Side-chain substitutions in a minibinder against a DUF2218 protein

The target was a DUF2218 domain-containing protein from Gammaproteobacteria, and the sequence used may represent one domain of it. Its binding site was mostly helical, bordered by a strand and loops, and offered basic side chains alongside nonpolar ones.

Target sequence: MIATTTVKTATPSKYINRLCKHFAHKVTVQYDDNQGEVIFNVGKGLIAKMADGLIMTAEADTQENLATVIEIMDRHFVRVAWQEELTLSWTKPSV

Starting minibinder, 63 residues: QNLNPGETKEERRIKFQFYQALADSDYREARKLASKLPSAAAYRRMANEAEEEDEAEAPLLRQ

All structures and binding changes described here were predicted by a computational model, not observed in an experiment. Each design was made from, and compared with, the best one so far, called the template.

At the start, the binder's first helix laid Phe16 and Tyr19 against target Trp82. Its third helix presented Glu53, Asp54 and Glu57 to a basic patch formed by target Lys26, Arg75 and Arg79, and its C-terminal end ran past target Asn41.

With E53L+R62L, predicted binding came out about equal to that of the starting template. In the third helix, Leu53 still rested against target Arg75 but could not form glutamate's salt bridge to Arg79. In the binder's tail, Leu62 kept the hydrogen bond to target Asn41, a backbone interaction. Neither original charge seemed essential, and the template stayed unchanged.

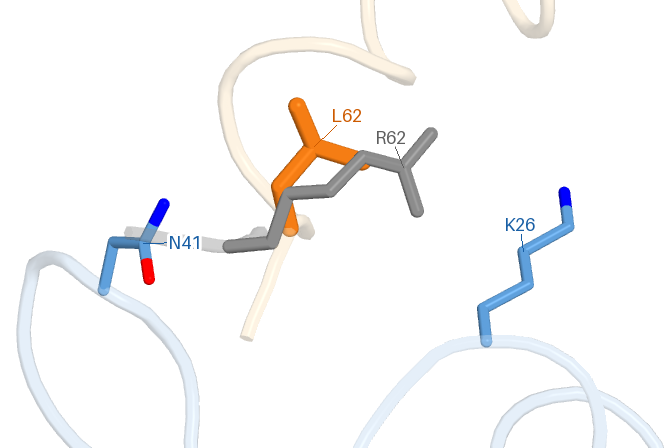
R62L beside target Lys26 and Asn41, with the old side chain in gray, the new one in orange and target residues in blue. Dashes in these pictures mark polar contacts in a single prediction; only those that persist from model to model count as bonds in the text.

The R62Q variant was set against the template, and its modelled binding was essentially indistinguishable. Gln62 gave up the backbone hydrogen bond to target Asn41 and only grazed that residue and Lys26, while binder Glu57 lost its salt bridge to target Lys26. These contacts apparently counted for little here.

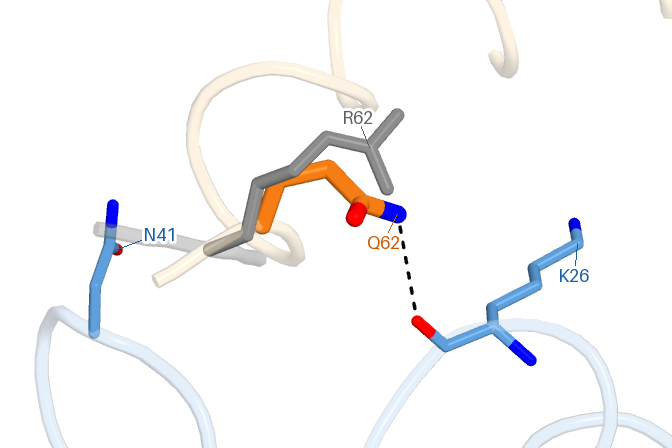
R62Q with target Lys26 and Asn41.

When the binder carried L60F, it was predicted to bind more strongly. Leu60, near the end of the third helix, had leaned on target Thr68. Phenylalanine kept that contact, reached target Val42 and made a backbone-to-backbone hydrogen bond with Asn41. Binder Glu57 also settled against target Ile72, although binder Ala23 eased away from target Val80. The broad ring probably filled this spot better and helped align the backbones. This design became the template.

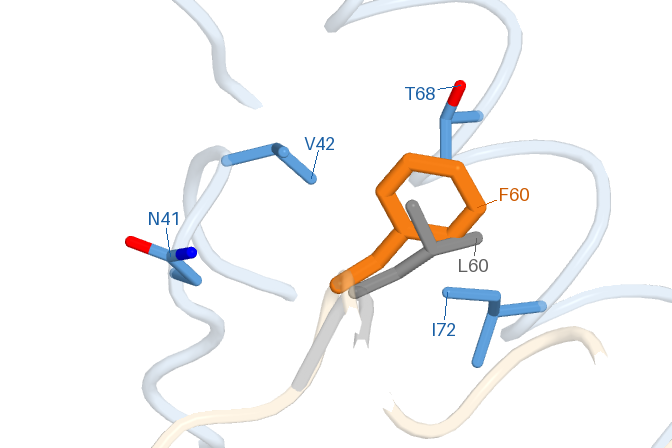
L60F among target Asn41, Val42, Thr68 and Ile72.

D54E appeared to leave predicted affinity lower. Asp54, in the third helix, had bridged target Arg75 and Arg79, whereas Glu54 paired with target Lys26 instead. Binder Leu22 gained contact with target Arg79, but hydrogen bonds from binder Gln20 to target Trp82 and from the binder's Ala50 backbone to target Arg79 disappeared. One extra methylene seemed to carry the same charge away from its best position.

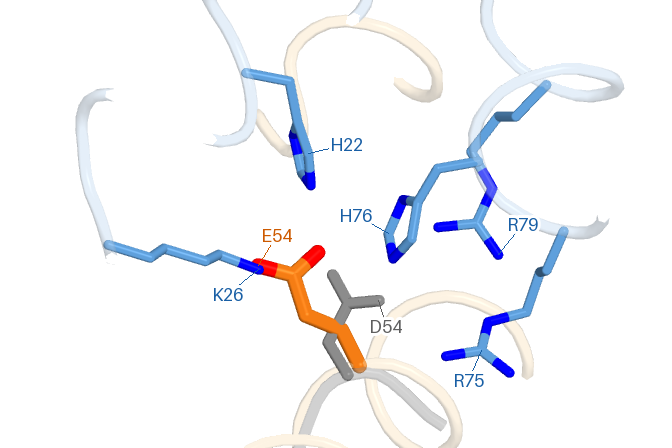
D54E with target His22, Lys26, Arg75, His76 and Arg79.

As a variant of the template, E53A+D54E was a weaker binder in the model. Ala53 still touched target Arg75 but formed neither of glutamate's salt bridges to Arg75 and Arg79. Glu54 bridged target Lys26 and Arg79, leaving Arg75 without a charged partner at either position. Binder Gln20, Ser25 and Ala50 also lost hydrogen bonds. Since D54E had been unfavorable alone, the decline could not be pinned on alanine.

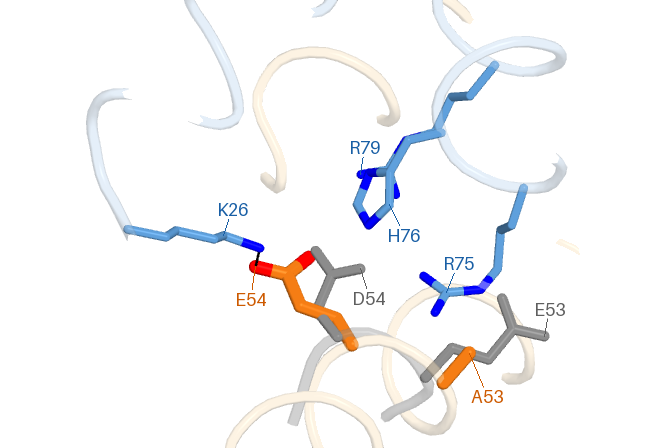
E53A+D54E facing target Lys26, Arg75, His76 and Arg79.

The E53Y+F60R variant's predicted engagement with the target faded sharply. The model could not place this binder reliably, so no new contacts could be assigned. The substitutions removed both an acid that had paired with target Arg75 and Arg79 and a ring that had covered target Val42 and Thr68. A charged arginine might have suited that uncharged patch poorly, but the two effects were not separated.

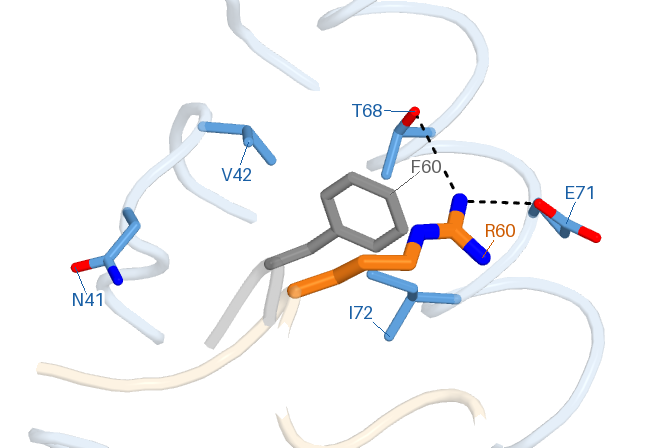
F60R with target Asn41, Val42, Thr68, Glu71 and Ile72.

With L22P, computed binding came out far weaker than for the template. Binder Leu22 had only brushed target Arg79, and proline made similarly faint contact with target His22 and Arg79. Nearby, however, binder Ser25 and Tyr27 lost their hydrogen bonds to those same residues. Proline lacks the backbone NH used in helical hydrogen bonding, so it may have distorted the first helix and the following loop.

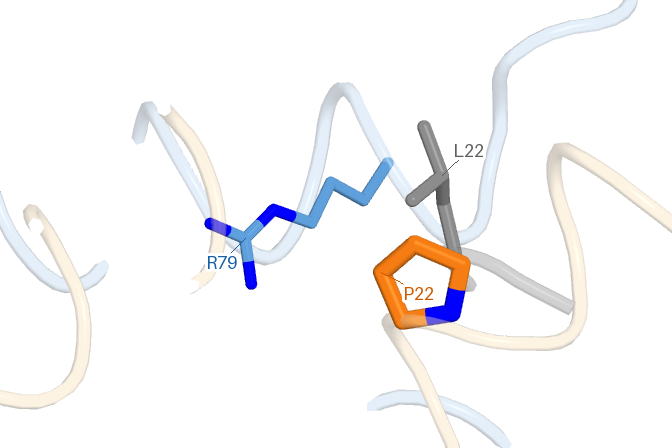
L22P next to target Arg79.

Set against the template, the Q20Y variant showed inferior predicted binding. Gln20, in the first helix, had formed a hydrogen bond with target Trp82, and tyrosine replaced it with simple packing. With binder Phe16 and Tyr19 already on that tryptophan, another bulky ring perhaps offered less than the slimmer polar side chain had.

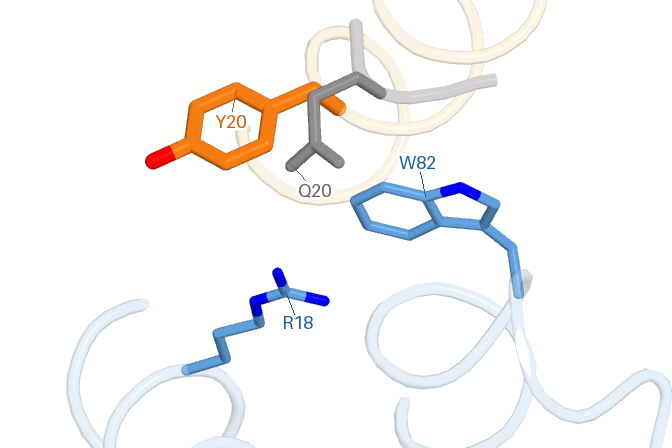
Q20Y with target Arg18 and Trp82.

Given F16I+E53A, the binder was expected to bind about as strongly as before. Ile16, in the first helix, retained contact with target Trp82 but not Gln83. Ala53 stayed against target Arg75 without any salt bridge, and binder Ser25 and Ala50 lost hydrogen bonds. Unless the substitutions offset each other, neither the ring at 16 nor the acid at 53 was crucial. The pair was not carried forward.

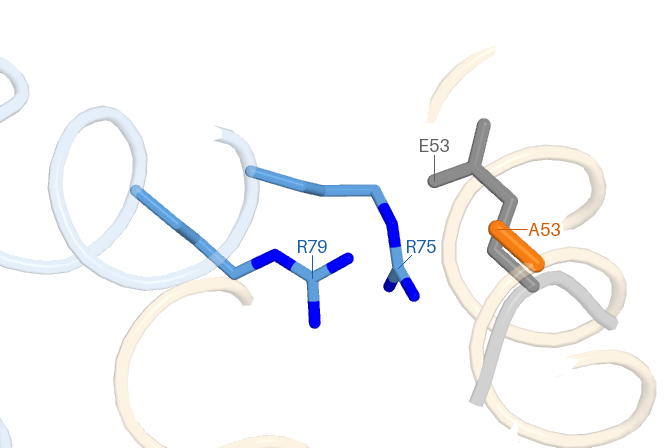
E53A beside target Arg75 and Arg79.

A23K seemed to leave modelled affinity much lower. Ala23, in the first helix, had lain just within reach of target Arg79, Val80 and Trp82. Lysine made firmer contact with Val80, but target Arg79 lost its bonds to binder Ala50 and Glu53. Placing a positive charge beside that arginine plausibly cost more than the packing returned.

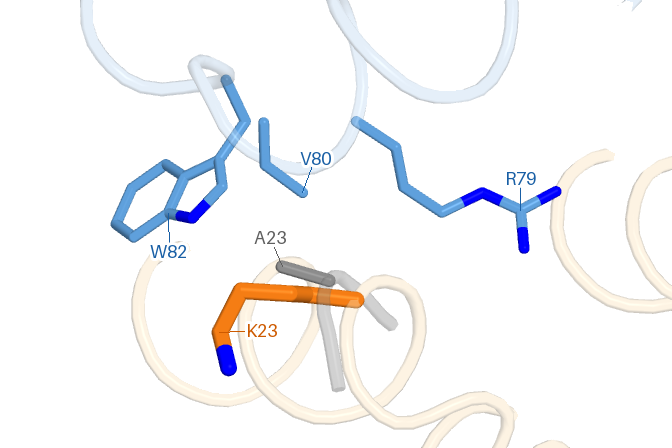
A23K near target Arg79, Val80 and Trp82.

As a variant of the template, R62H was a weaker predicted binder. In this template Arg62 only skimmed target Lys26, Val27, Thr28 and Asn41. His62 gained a backbone hydrogen bond to target Asn41, while binder Ala50 lost one to target Arg79. This exchange did not clearly explain the decline.

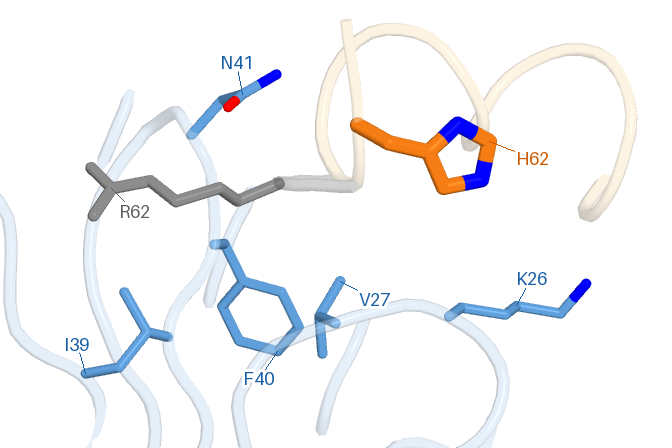
R62H with target Lys26, Val27, Ile39, Phe40 and Asn41.

The A23I+R62Q variant's engagement with the target intensified in the prediction. Where alanine had hardly reached, Ile23 nestled against target Arg79 and Val80 and added a backbone hydrogen bond to target His22. Gln62 made one to target Asn41, although binder Gln20, Ser25 and Ala50 lost their hydrogen bonds. Uncharged bulk at 23 was a plausible cause, since R62Q had been neutral on an earlier template, but A23I was never tested alone. Both substitutions entered the template.

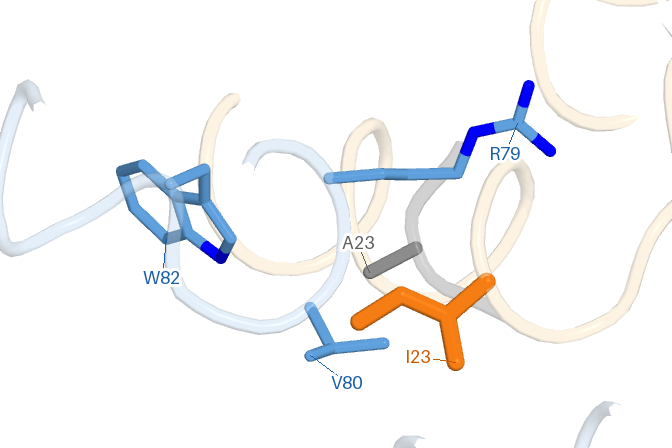
A23I with target Arg79, Val80 and Trp82.

With Y27W, predicted binding came out stronger than for the new template. Tyr27, in the binder's second helix, had formed a hydrogen bond to target Arg79, whereas tryptophan made only glancing contact with it. The contacts did not account for the gain, though the larger ring may have supported the binder's own fold. Trp27 was carried forward.

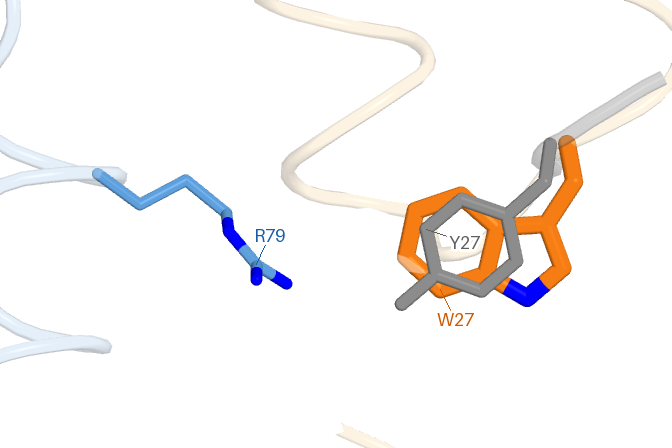
Y27W beside target Arg79.

D54E was then set against this updated template, and its computed binding was inferior. Position 54 again traded target Arg75 and Arg79 for Lys26. Binder Glu53 picked up a salt bridge to target Arg79 but lost a backbone hydrogen bond to Arg75, and binder Glu57 no longer sat near the like charge of target Glu71. The compensations apparently fell short of what aspartate had supplied.

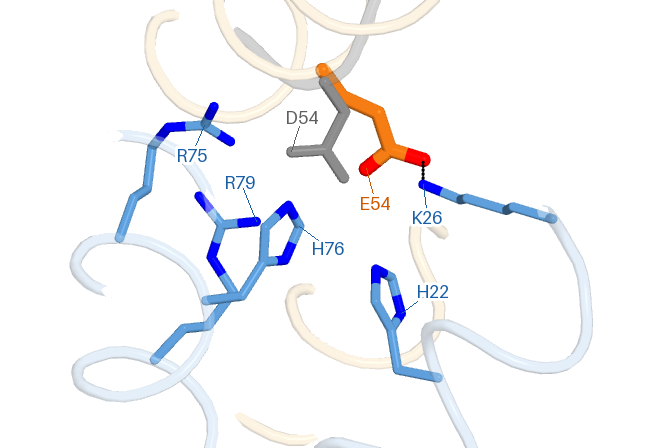
D54E among target His22, Lys26, Arg75, His76 and Arg79.

When the binder carried W27D, it was predicted to bind far less strongly. Tryptophan's light touch on target Arg79 gave way to no lasting target contact, so the added acid found no partner. The loss was out of proportion to that small contact, suggesting that a large ring at binder position 27 mattered indirectly, perhaps by holding neighboring residues in place.

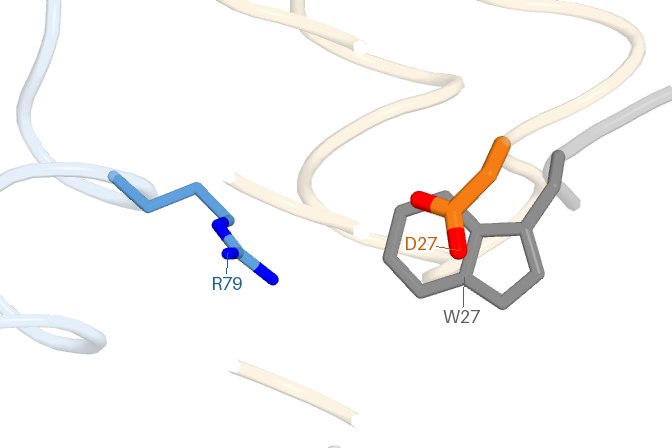
W27D with target Arg79.

F60H appeared to leave predicted affinity about where it was. His60 reproduced phenylalanine's packing against target Val42 and Thr68 and its backbone pairing with Asn41, although binder Glu53 lost its backbone hydrogen bond to target Arg75. A flat ring seemed to matter more here than strong hydrophobicity. The template kept Phe60.

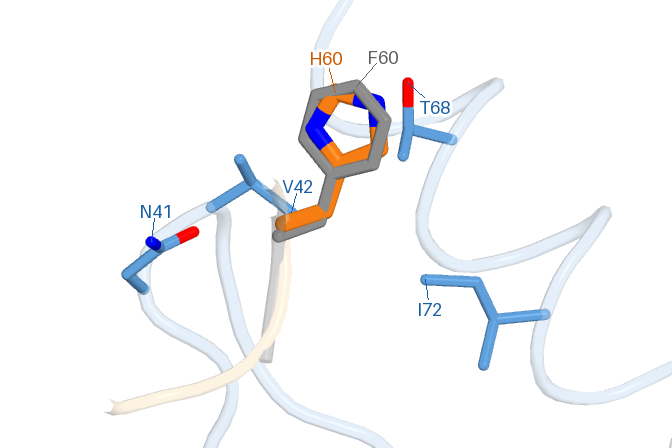
F60H with target Asn41, Val42, Thr68 and Ile72.

As a variant of the template, L22W was a much weaker binder in the model. Binder Leu22 by now lay against target Arg79, and tryptophan did likewise. Among the changes elsewhere, binder Gln63 gained a backbone hydrogen bond to target Asn41 and binder Glu53 lost one to target Arg75. These shifts hardly explained so large a drop, but the indole may have been too bulky for this part of the first helix.

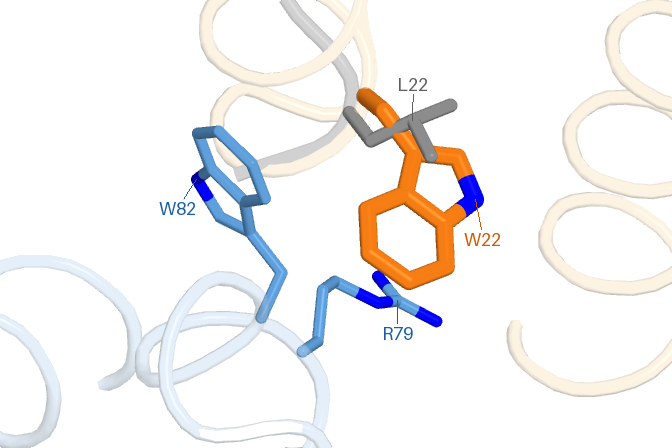
L22W near target Arg79 and Trp82.

The D54Q variant's modelled engagement with the target fell steeply. Neutral glutamine lost both salt bridges to target Arg75 and Arg79 and scarcely reached target His22 and Lys26. Binder Ile23 also came away from target Arg79, and a new bridge from binder Glu53 to that arginine did not rescue the design. Taken with D54E, this suggested that both charge and length mattered at position 54.

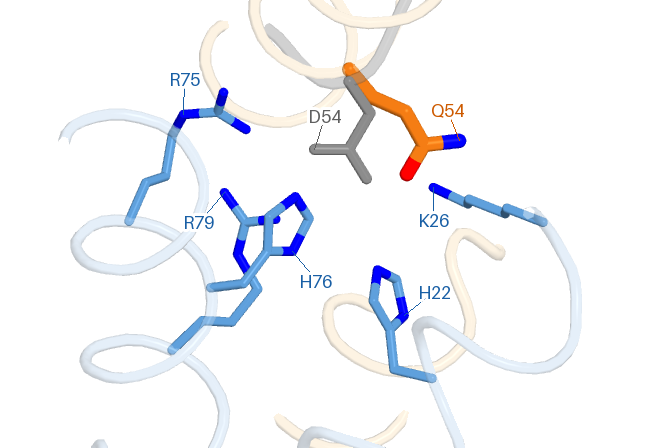
D54Q with target His22, Lys26, Arg75, His76 and Arg79.

The best design overall was A23I+Y27W+L60F+R62Q. It was predicted to bind far better than the start, and its interface was modelled with confidence.

Final sequence: QNLNPGETKEERRIKFQFYQALIDSDWREARKLASKLPSAAAYRRMANEAEEEDEAEAPFLQQ

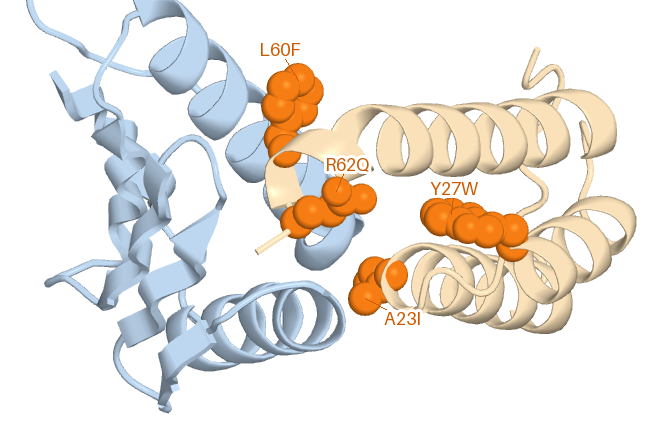
The whole final complex, with the target in pale blue, the binder in pale orange and side chains that differ from the start as orange spheres.

The predictions favored a binder with an acidic center and packing on either side. At the center they preferred a short acid, Asp54, paired with target Arg75 and Arg79, while binder Glu57 met target Arg75 and His76. On one side, they favored a flat ring at binder position 60, phenylalanine or histidine, over target Val42 and Thr68. This ring was accompanied by backbone hydrogen bonds to target Asn41 and by binder Leu61 against target Lys26, Val27, Phe40 and Ile72. On the other side, the best design placed medium-sized nonpolar residues, Leu22 and Ile23, at the patch formed by target Arg79 and Val80, and set Phe16 and Tyr19 on target Trp82. Tryptophan was preferred at binder position 27 despite little direct contact.

Binder positions 53 and 62 appeared more tolerant, though histidine at 62 was disfavored. The predictions argued against lengthening or neutralizing Asp54, and against tyrosine at 20, proline or tryptophan at 22, lysine at 23 and aspartate at 27.